# Redesigning a minibinder for a bacterial DUF5615 domain-containing protein

Target: MEKIKLYIDEDLSDRIAVALRSKGFNVVSAHELDMRGKADKEQLAYATKHGRVLLPRNVKHFVILQREYYEKGMSHNGIVVTDYLPLKELSRRITNFLNVRQRDEIKNSLDWLQNYK

Starting binder: QRKLTKEELKEELRRFIRENLKDLPPEEIEALLKAVEDPVEGATATLTAAERRGVSTRRLREIIKAEPRQ

Predicted starting complex, target first:
């Protein structure tokens, strides 16, 4: 059983990545890896290349991209989308997600962070 | 700006670990050096270690973004 490695969108605060790492989670942000400004498809490909679940905010685009991946038989390590949330609530839901899910449970799937209130 | 090659990034991460995190237990240093073989995992693990020890991550973040030394 493998734990989730998380790759978070550059629009989310780097402070979230720092806080989650202090709790022992494997988390890094697009901003920390100099991936700011890359297209959504490129971000998903990068997360996939590096064995990571992607946490983006652009729900609509990633629902579309998820369908494209399914139709083309392409693989990824999982997408968990979120709307805007205050920093404290966002951190809490990401923590709940990481505690509840394992890597093999989310592969090729799209889930919503709101499911982890 | 010209990015570091994968091998240059690994060596810069190893140098950071040896110069700034030398007080870690030997087994933890060995684990960091092994993680460096994947630059993303190496960057993530080294950030974690520096953050827990209160070591400044300014230089480390410059290395990870592959900015030239000037």
């Amino acid at each position: 059983m493998e734990k989730i490695k998380l790759y978070i969108d550059e629009d989310l605060s780097d402070r979230i990545a720092v806080a989650l790492r202090s709790k022992g989670f494997n988390v890094v942000s697009a901003h920390e890896l100099d991936m700011r400004g890359k297209a959504d498809k490129e971000q998903l490909a990068y997360a996939t290349k590096h064995g990571r679940v992607l946490l983006p905010r652009n729900v609509k685009h990633f629902v579309i991209l998820q369908r494209e991946y399914y139709e083309k038989g392409m693989s990824h390590n999982g997408i968990v989308v979120t709307d805007y949330l205050p920093l404290k609530e966002l951190s809490r839901r990401i923590t709940n997600f990481l505690n509840v899910r394992q890597r093999d449970e989310i592969k090729n799937s799209l889930d919503w962070l709101q499911n982890y209130k | 700006q010209r990015k570091l090659t994968k091998e240059e990034l690994k060596e810069e991460l190893r140098r950071f670990i040896r110069e700034n995190l030398k007080d870690l237990p030997p087994e933890e240093i060995e684990a960091l050096l092994k993680a460096v073989e994947d630059p993303v995992e190496g960057a993530t693990a080294t950030l974690t270690a520096a953050e827990r020890r209160g070591v400044s991550t300014r230089r480390l973040r410059e290395i990870i973004k592959a900015e030239p030394r000037q």

All structures and outcomes here are computed predictions, not experimental measurements.

## Round 1: Asp38 to Val, Glu51 to Leu, Arg61 to Glu, Lys65 to Leu

Problem: Binder Glu51 and Arg61 form salt bridges with target Arg21 and Glu32, respectively. Binder Asp38 grazes target His50, and Lys65 rests against target Asp34. Is this variant predicted to bind worse than the starting design?

Solution: Yes, far worse, with no reliable placement. Breaking both charge pairs may contribute, though no replacement is isolated.

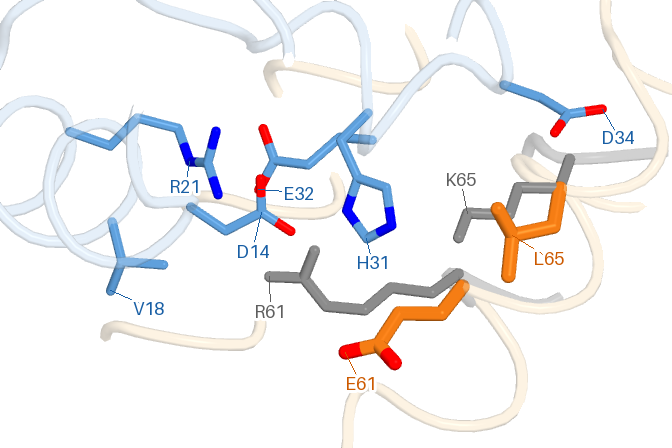
Arg61 to Glu and Lys65 to Leu overlaid on the earlier pose near target Arg21, Glu32 and Asp34, with old side chains gray, new ones orange and target residues blue. Here and below, any dashes link polar atoms that lie close in one sampled model; only those that persist from model to model count as bonds in the text.

## Round 2: Asp38 to Lys

Problem: Binder Asp38, in a loop, only brushes target His50. Is the lysine variant expected to keep, gain or lose binding?

Solution: It is likely to lose a great deal, and no dependable pose emerges. The charge reversal may matter, but so faint a contact does not explain the loss.

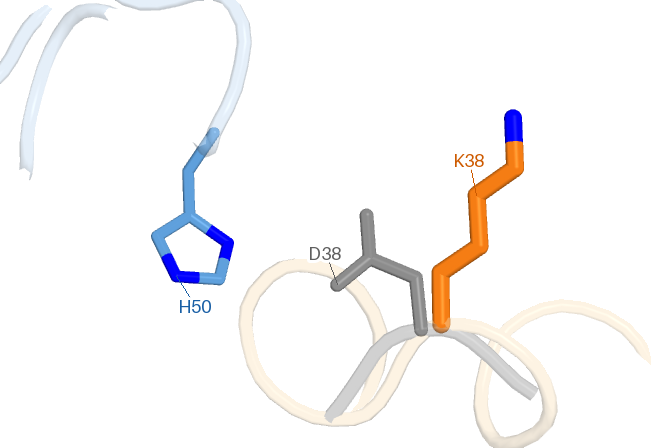
Asp38 to Lys overlaid on the earlier pose beside target His50.

## Round 3: Ala45 to Leu

Problem: Binder Ala45, in helix 3, has no lasting target contact. How would binding shift with leucine?

Solution: It would probably strengthen, making this the running best. Leu45 just reaches target Asn26, while binder Val40 gains packing against target Leu33 and Tyr46, and binder Asp38 hydrogen-bonds to target His50. The larger side chain may adjust how the helix sits.

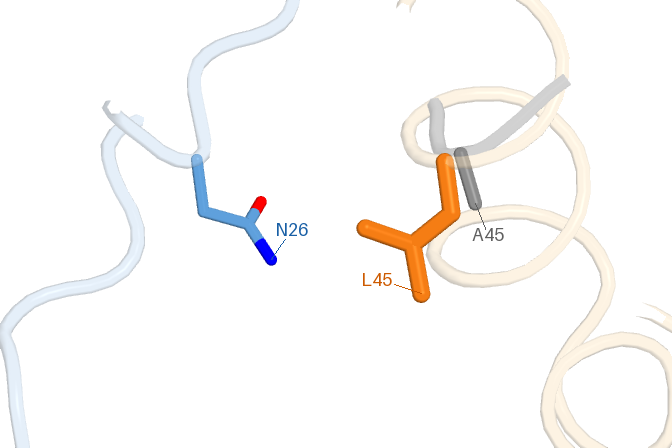
Ala45 to Leu beside target Asn26.

## Round 4: Lys6 to Arg, Thr44 to Val, Ser56 to Asp, Arg61 to Lys

Problem: Binder Thr44 lies against target Asn26 and Val28 and hydrogen-bonds to target Arg52. Binder Arg61 pairs with target Glu32, while the other two make no stable contact. Where does this variant stand against the running best?

Solution: Far behind in predicted binding. Val44 keeps only target Val28, and Lys61 loses the salt bridge, but the damage cannot be assigned to any one replacement.

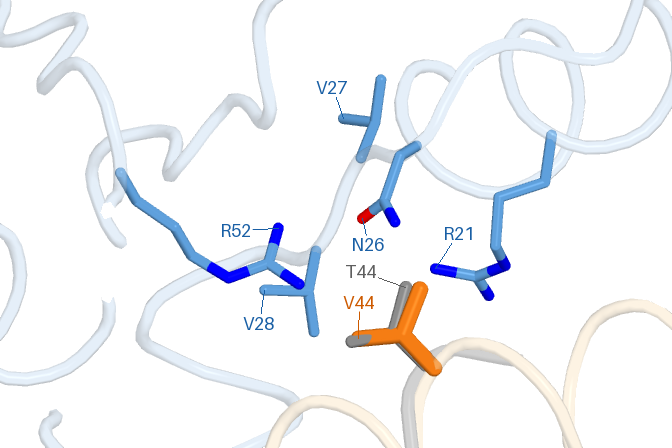
Thr44 to Val near target Asn26, Val28 and Arg52.

## Round 5: Ile64 to Val, Pro68 to Asn

Problem: In binder helix 4, Ile64 leans on target Leu33, and Pro68 has no steady partner. Do these replacements strengthen the binder's hold?

Solution: Yes, modelled binding strengthens, and both carry forward. Val64 keeps its contact. Asn68 hydrogen-bonds to target Tyr46 and the Leu33 backbone, and meets target Asp34 and Met35. Its amide offers bonds that proline cannot, a plausible cause that this paired change leaves unproven.

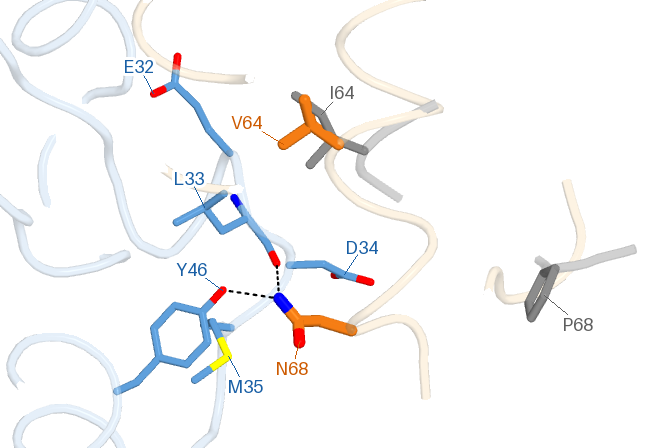
Pro68 to Asn and Ile64 to Val near target Leu33 and Tyr46, with the old binder overlaid on the new pose.

## Round 6: Glu41 to Asp, Arg69 to Phe

Problem: Binder Glu41 forms salt bridges with target Lys5 and Arg52 and hydrogen-bonds to target Asn26. Binder Arg69 skims target Asp34. Is this variant predicted to bind worse than the running best?

Solution: Yes, much worse. Asp41 keeps the bridges but loses the hydrogen bond, perhaps because it is shorter. Phe69 makes no lasting contact, so either replacement could be responsible.

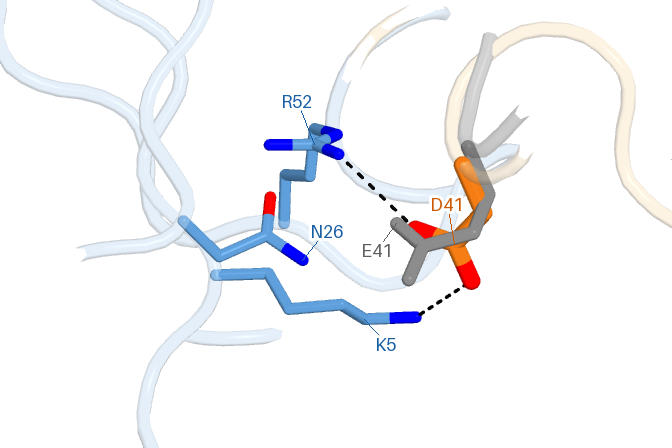
Glu41 to Asp near target Lys5, Asn26 and Arg52.

## Round 7: Leu9 to Ala, Thr44 to Val, Thr57 to Leu, Val64 to Ile

Problem: Binder Thr44 meets target Asn26, Val28 and Arg52, and binder Val64 meets target Leu33. The other two lack steady contacts. Should we expect binding to be kept, gained or lost?

Solution: A gain is likely, and this becomes the running best. Val44, shaped like threonine but nonpolar, stays against target Asn26 and Val28, while Ile64 grazes target Glu32 and Leu33. The threonine's hydrogen bond and binder Arg61's salt bridge both disappear, so neither seems essential, despite round 4. The contacts do not single out a cause for the gain.

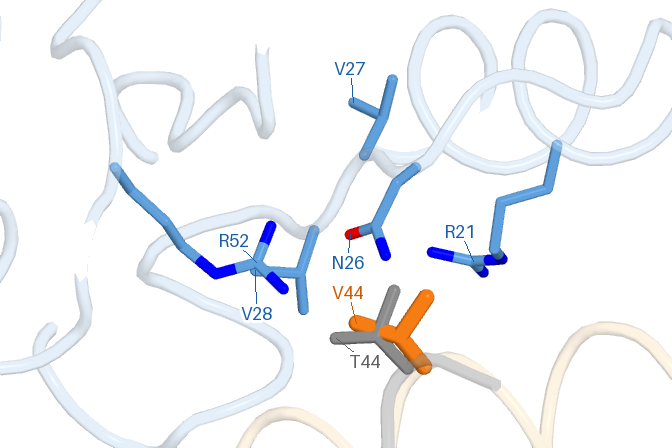
Thr44 to Val among target Asn26, Val28 and Arg52.

## Round 8: Gln70 to Leu

Problem: The binder's terminal Gln70 rests against target Met35 and Lys38. How would binding shift with leucine?

Solution: It would likely weaken. Leu70 holds neither contact, and binder Lys65 stops packing against target His31. A polar side chain may suit this chain end better.

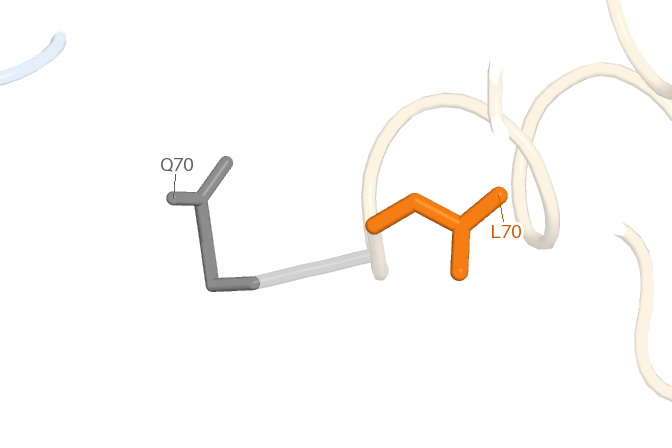
Gln70 to Leu, with the old binder overlaid on the new pose.

## Round 9: Ile64 to Glu

Problem: Binder Ile64 lightly touches target Glu32 and Leu33. Where does glutamate put the design relative to the running best?

Solution: Far behind in predicted binding, without a trustworthy pose. Valine and isoleucine are both accommodated here, so an acid probably clashes with the acidic and nonpolar neighbours.

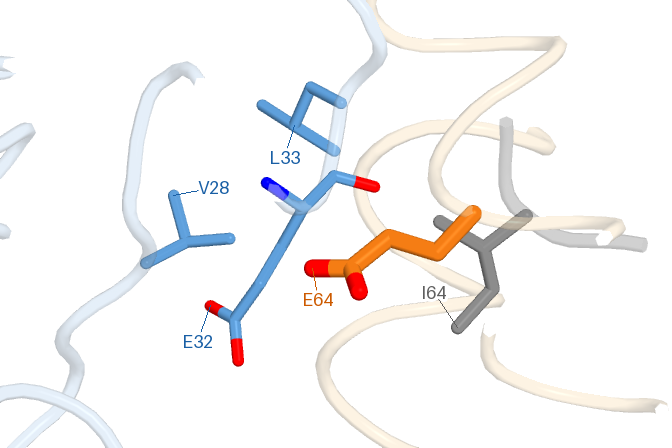
Ile64 to Glu overlaid on the earlier pose near target Val28, Glu32 and Leu33.

## Round 10: Glu41 to Asp, Val44 to Ile, Leu47 to Gln, Glu51 to Arg

Problem: These residues line binder helix 3, facing target Lys5, Val18, Arg21, Asn26, Val28 and Arg52. Does replacing them strengthen the hold?

Solution: No, predicted binding gets far weaker, and the placement is uncertain. Binder Arg51 may repel target Arg21, though the other replacements could also hurt.

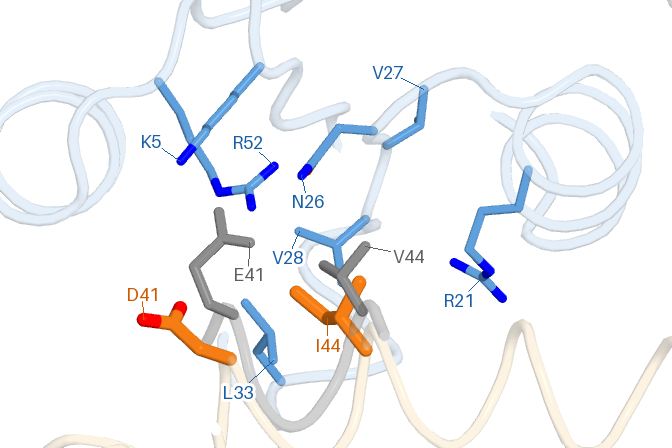
Val44 to Ile and Glu41 to Asp overlaid on the earlier pose near target Lys5, Asn26 and Val28.

## Round 11: Glu51 to Lys, Lys65 to Ile, Asn68 to Met, Arg69 to Lys

Problem: Binder Glu51 and Arg69 pair with target Arg21 and Asp34, while binder Lys65 and Asn68 hydrogen-bond to target His31 and Tyr46. Is this variant predicted to bind worse than the running best?

Solution: Yes, far worse, with no convincing pose. Reversing a charge and removing hydrogen-bonding groups may both contribute.

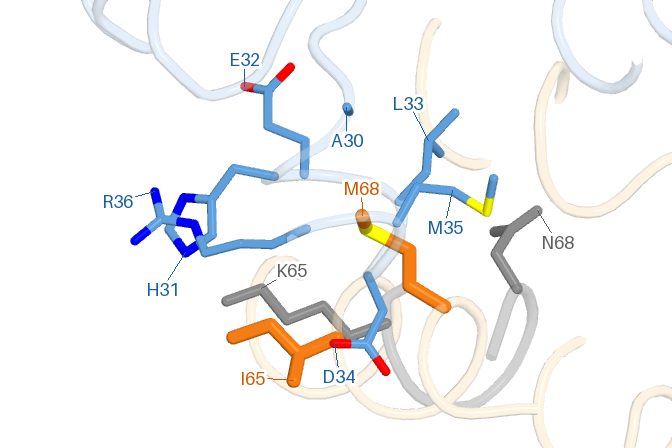
Asn68 to Met and Lys65 to Ile overlaid on the earlier pose near target His31, Leu33 and Asp34.

## Round 12: Val40 to Gln, Arg52 to Tyr

Problem: Binder Val40 nestles among target Leu33, Tyr46, His50 and Arg52. The binder's own Arg52 brushes target Arg21 and Gly24. Is this variant expected to keep, gain or lose binding?

Solution: It is likely to lose heavily, and it finds no settled position. Longer, polar glutamine may fit the valine's niche poorly, although the tyrosine could share the blame.

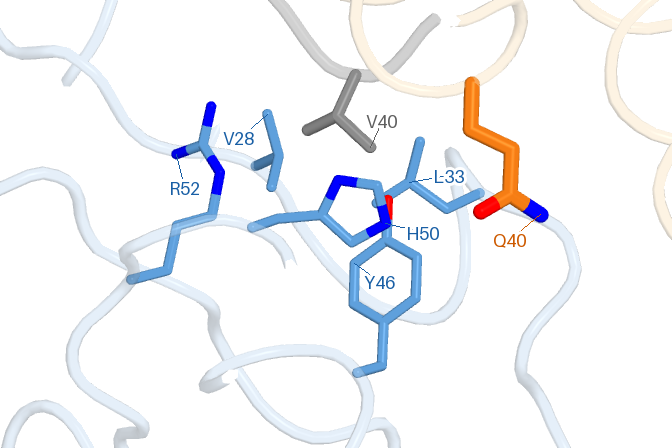
Val40 to Gln near target Leu33, Tyr46, His50 and Arg52.

## Round 13: Arg69 to Ile

Problem: Arg69, in the binder's tail, forms a salt bridge with target Asp34. How would binding shift with isoleucine?

Solution: It would likely weaken. Ile69 still touches the aspartate, but packing apparently cannot replace the charge pair.

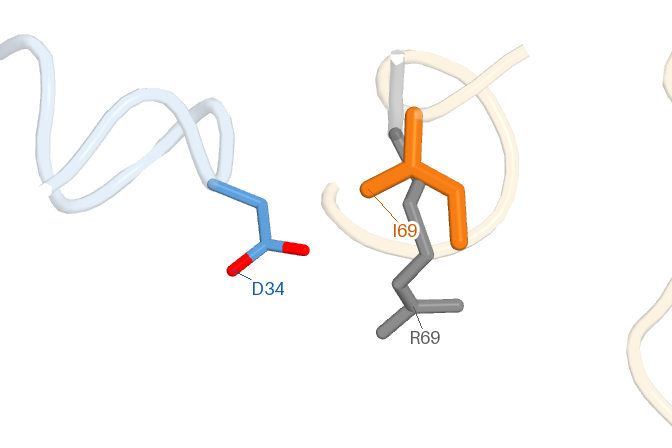
Arg69 to Ile beside target Asp34.

## Round 14: Leu47 to Trp, Glu51 to Trp

Problem: Binder Leu47 lies against target Arg21, while binder Glu51 pairs with that arginine and touches target Val18. Where does this variant stand against the running best?

Solution: Far behind in modelled binding, with no reliable pose. The bulky rings may crowd the surface, and neither can supply the salt bridge.

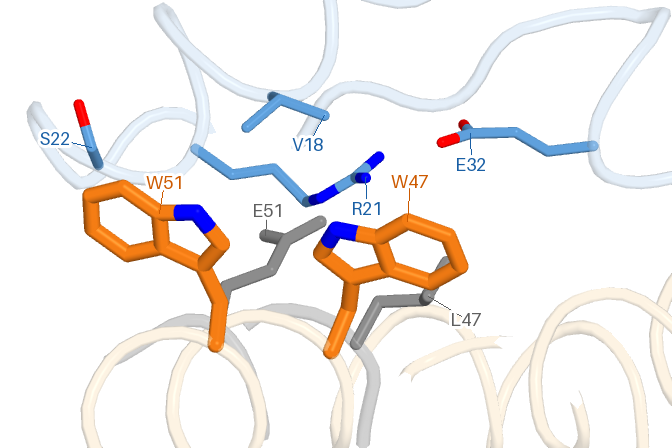
Leu47 to Trp and Glu51 to Trp overlaid on the earlier pose near target Val18 and Arg21.

## Round 15: Arg69 to Met

Problem: Binder Arg69 pairs with target Asp34. Does methionine, long but neutral, strengthen the hold?

Solution: No, predicted binding gets weaker. Met69 lies against target Asp34 and Met35, and binder Lys65 loses packing with target His31. As with isoleucine, the missing charge probably matters.

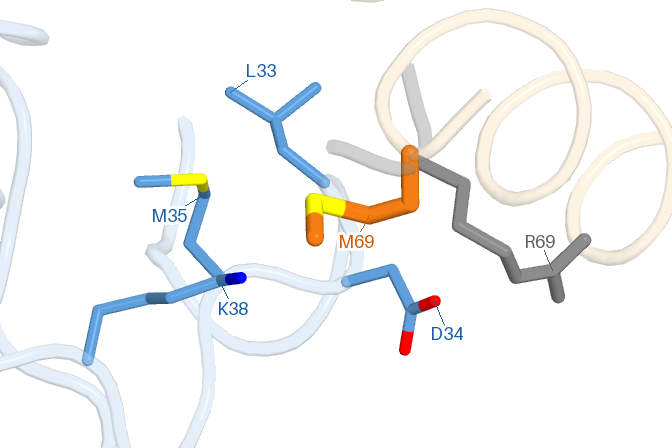
Arg69 to Met near target Asp34 and Met35.

## Round 16: Val40 to Pro, Glu41 to Asp, Ser56 to Asp, Asn68 to Phe

Problem: Binder Val40 and Asn68 both meet target Leu33 and Tyr46, and binder Glu41 bridges target Lys5 and Arg52. Binder Ser56 has no steady partner. Is this variant predicted to bind worse than the running best?

Solution: Yes, far worse, and its position is unresolved. Proline may disturb helix 3, while Asp41 and Phe68 may forfeit hydrogen bonds.

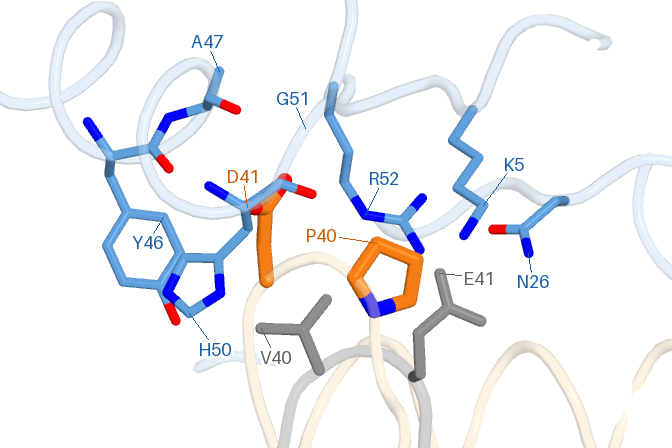
Val40 to Pro and Glu41 to Asp overlaid on the earlier pose near target Lys5, Tyr46 and Arg52.

## Round 17: Asn68 to Phe

Problem: Binder Asn68 touches target Leu33 and hydrogen-bonds to target Tyr46. With phenylalanine alone, should we expect binding to be kept, gained or lost?

Solution: A large loss is likely. Phe68 keeps the packing but cannot make the hydrogen bond, which suggests that a small polar group suits this site.

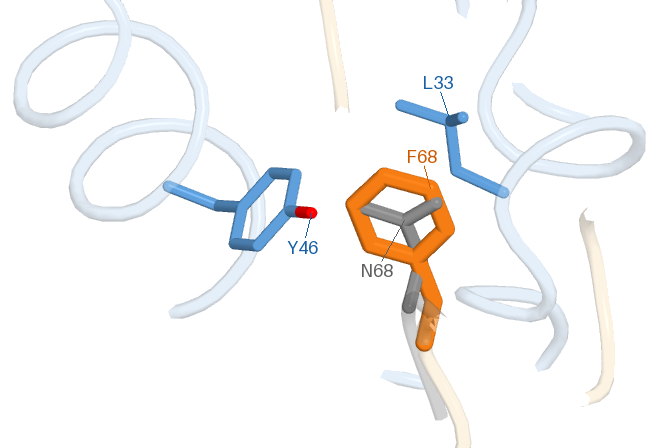
Asn68 to Phe near target Leu33 and Tyr46.

## What the target wants

The round 7 design is the overall best, predicted to bind far better than the start. It carries Leu9 to Ala, Thr44 to Val, Ala45 to Leu, Thr57 to Leu and Pro68 to Asn.

Final binder: QRKLTKEEAKEELRRFIRENLKDLPPEEIEALLKAVEDPVEGAVLTLTAAERRGVSLRRLREIIKAENRQ

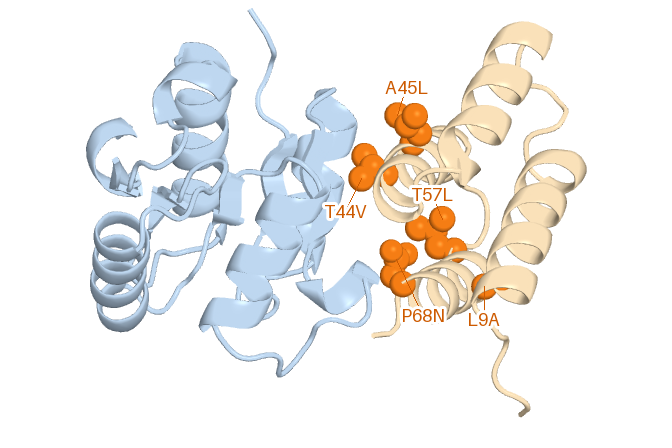
The final complex, with the target pale blue, the binder pale orange and side chains that differ from the start as orange spheres.

On binder helix 3, the predictions favor nonpolar Val40, Val44 and Leu47, with leucine over alanine at position 45. They also favor glutamates at 41, facing target Lys5 and Arg52, and at 51, facing target Arg21. Except for position 45, these preferences rest on contacts and combined replacements.

On binder helix 4 and the tail, they favor valine or isoleucine at 64, Lys65 beside target His31, Asn68 bonded to target Tyr46, Arg69 paired with target Asp34, and a polar Gln70. Single replacements argue against lysine at binder position 38, glutamate at 64, phenylalanine at 68, and nonpolar side chains at 69 and 70.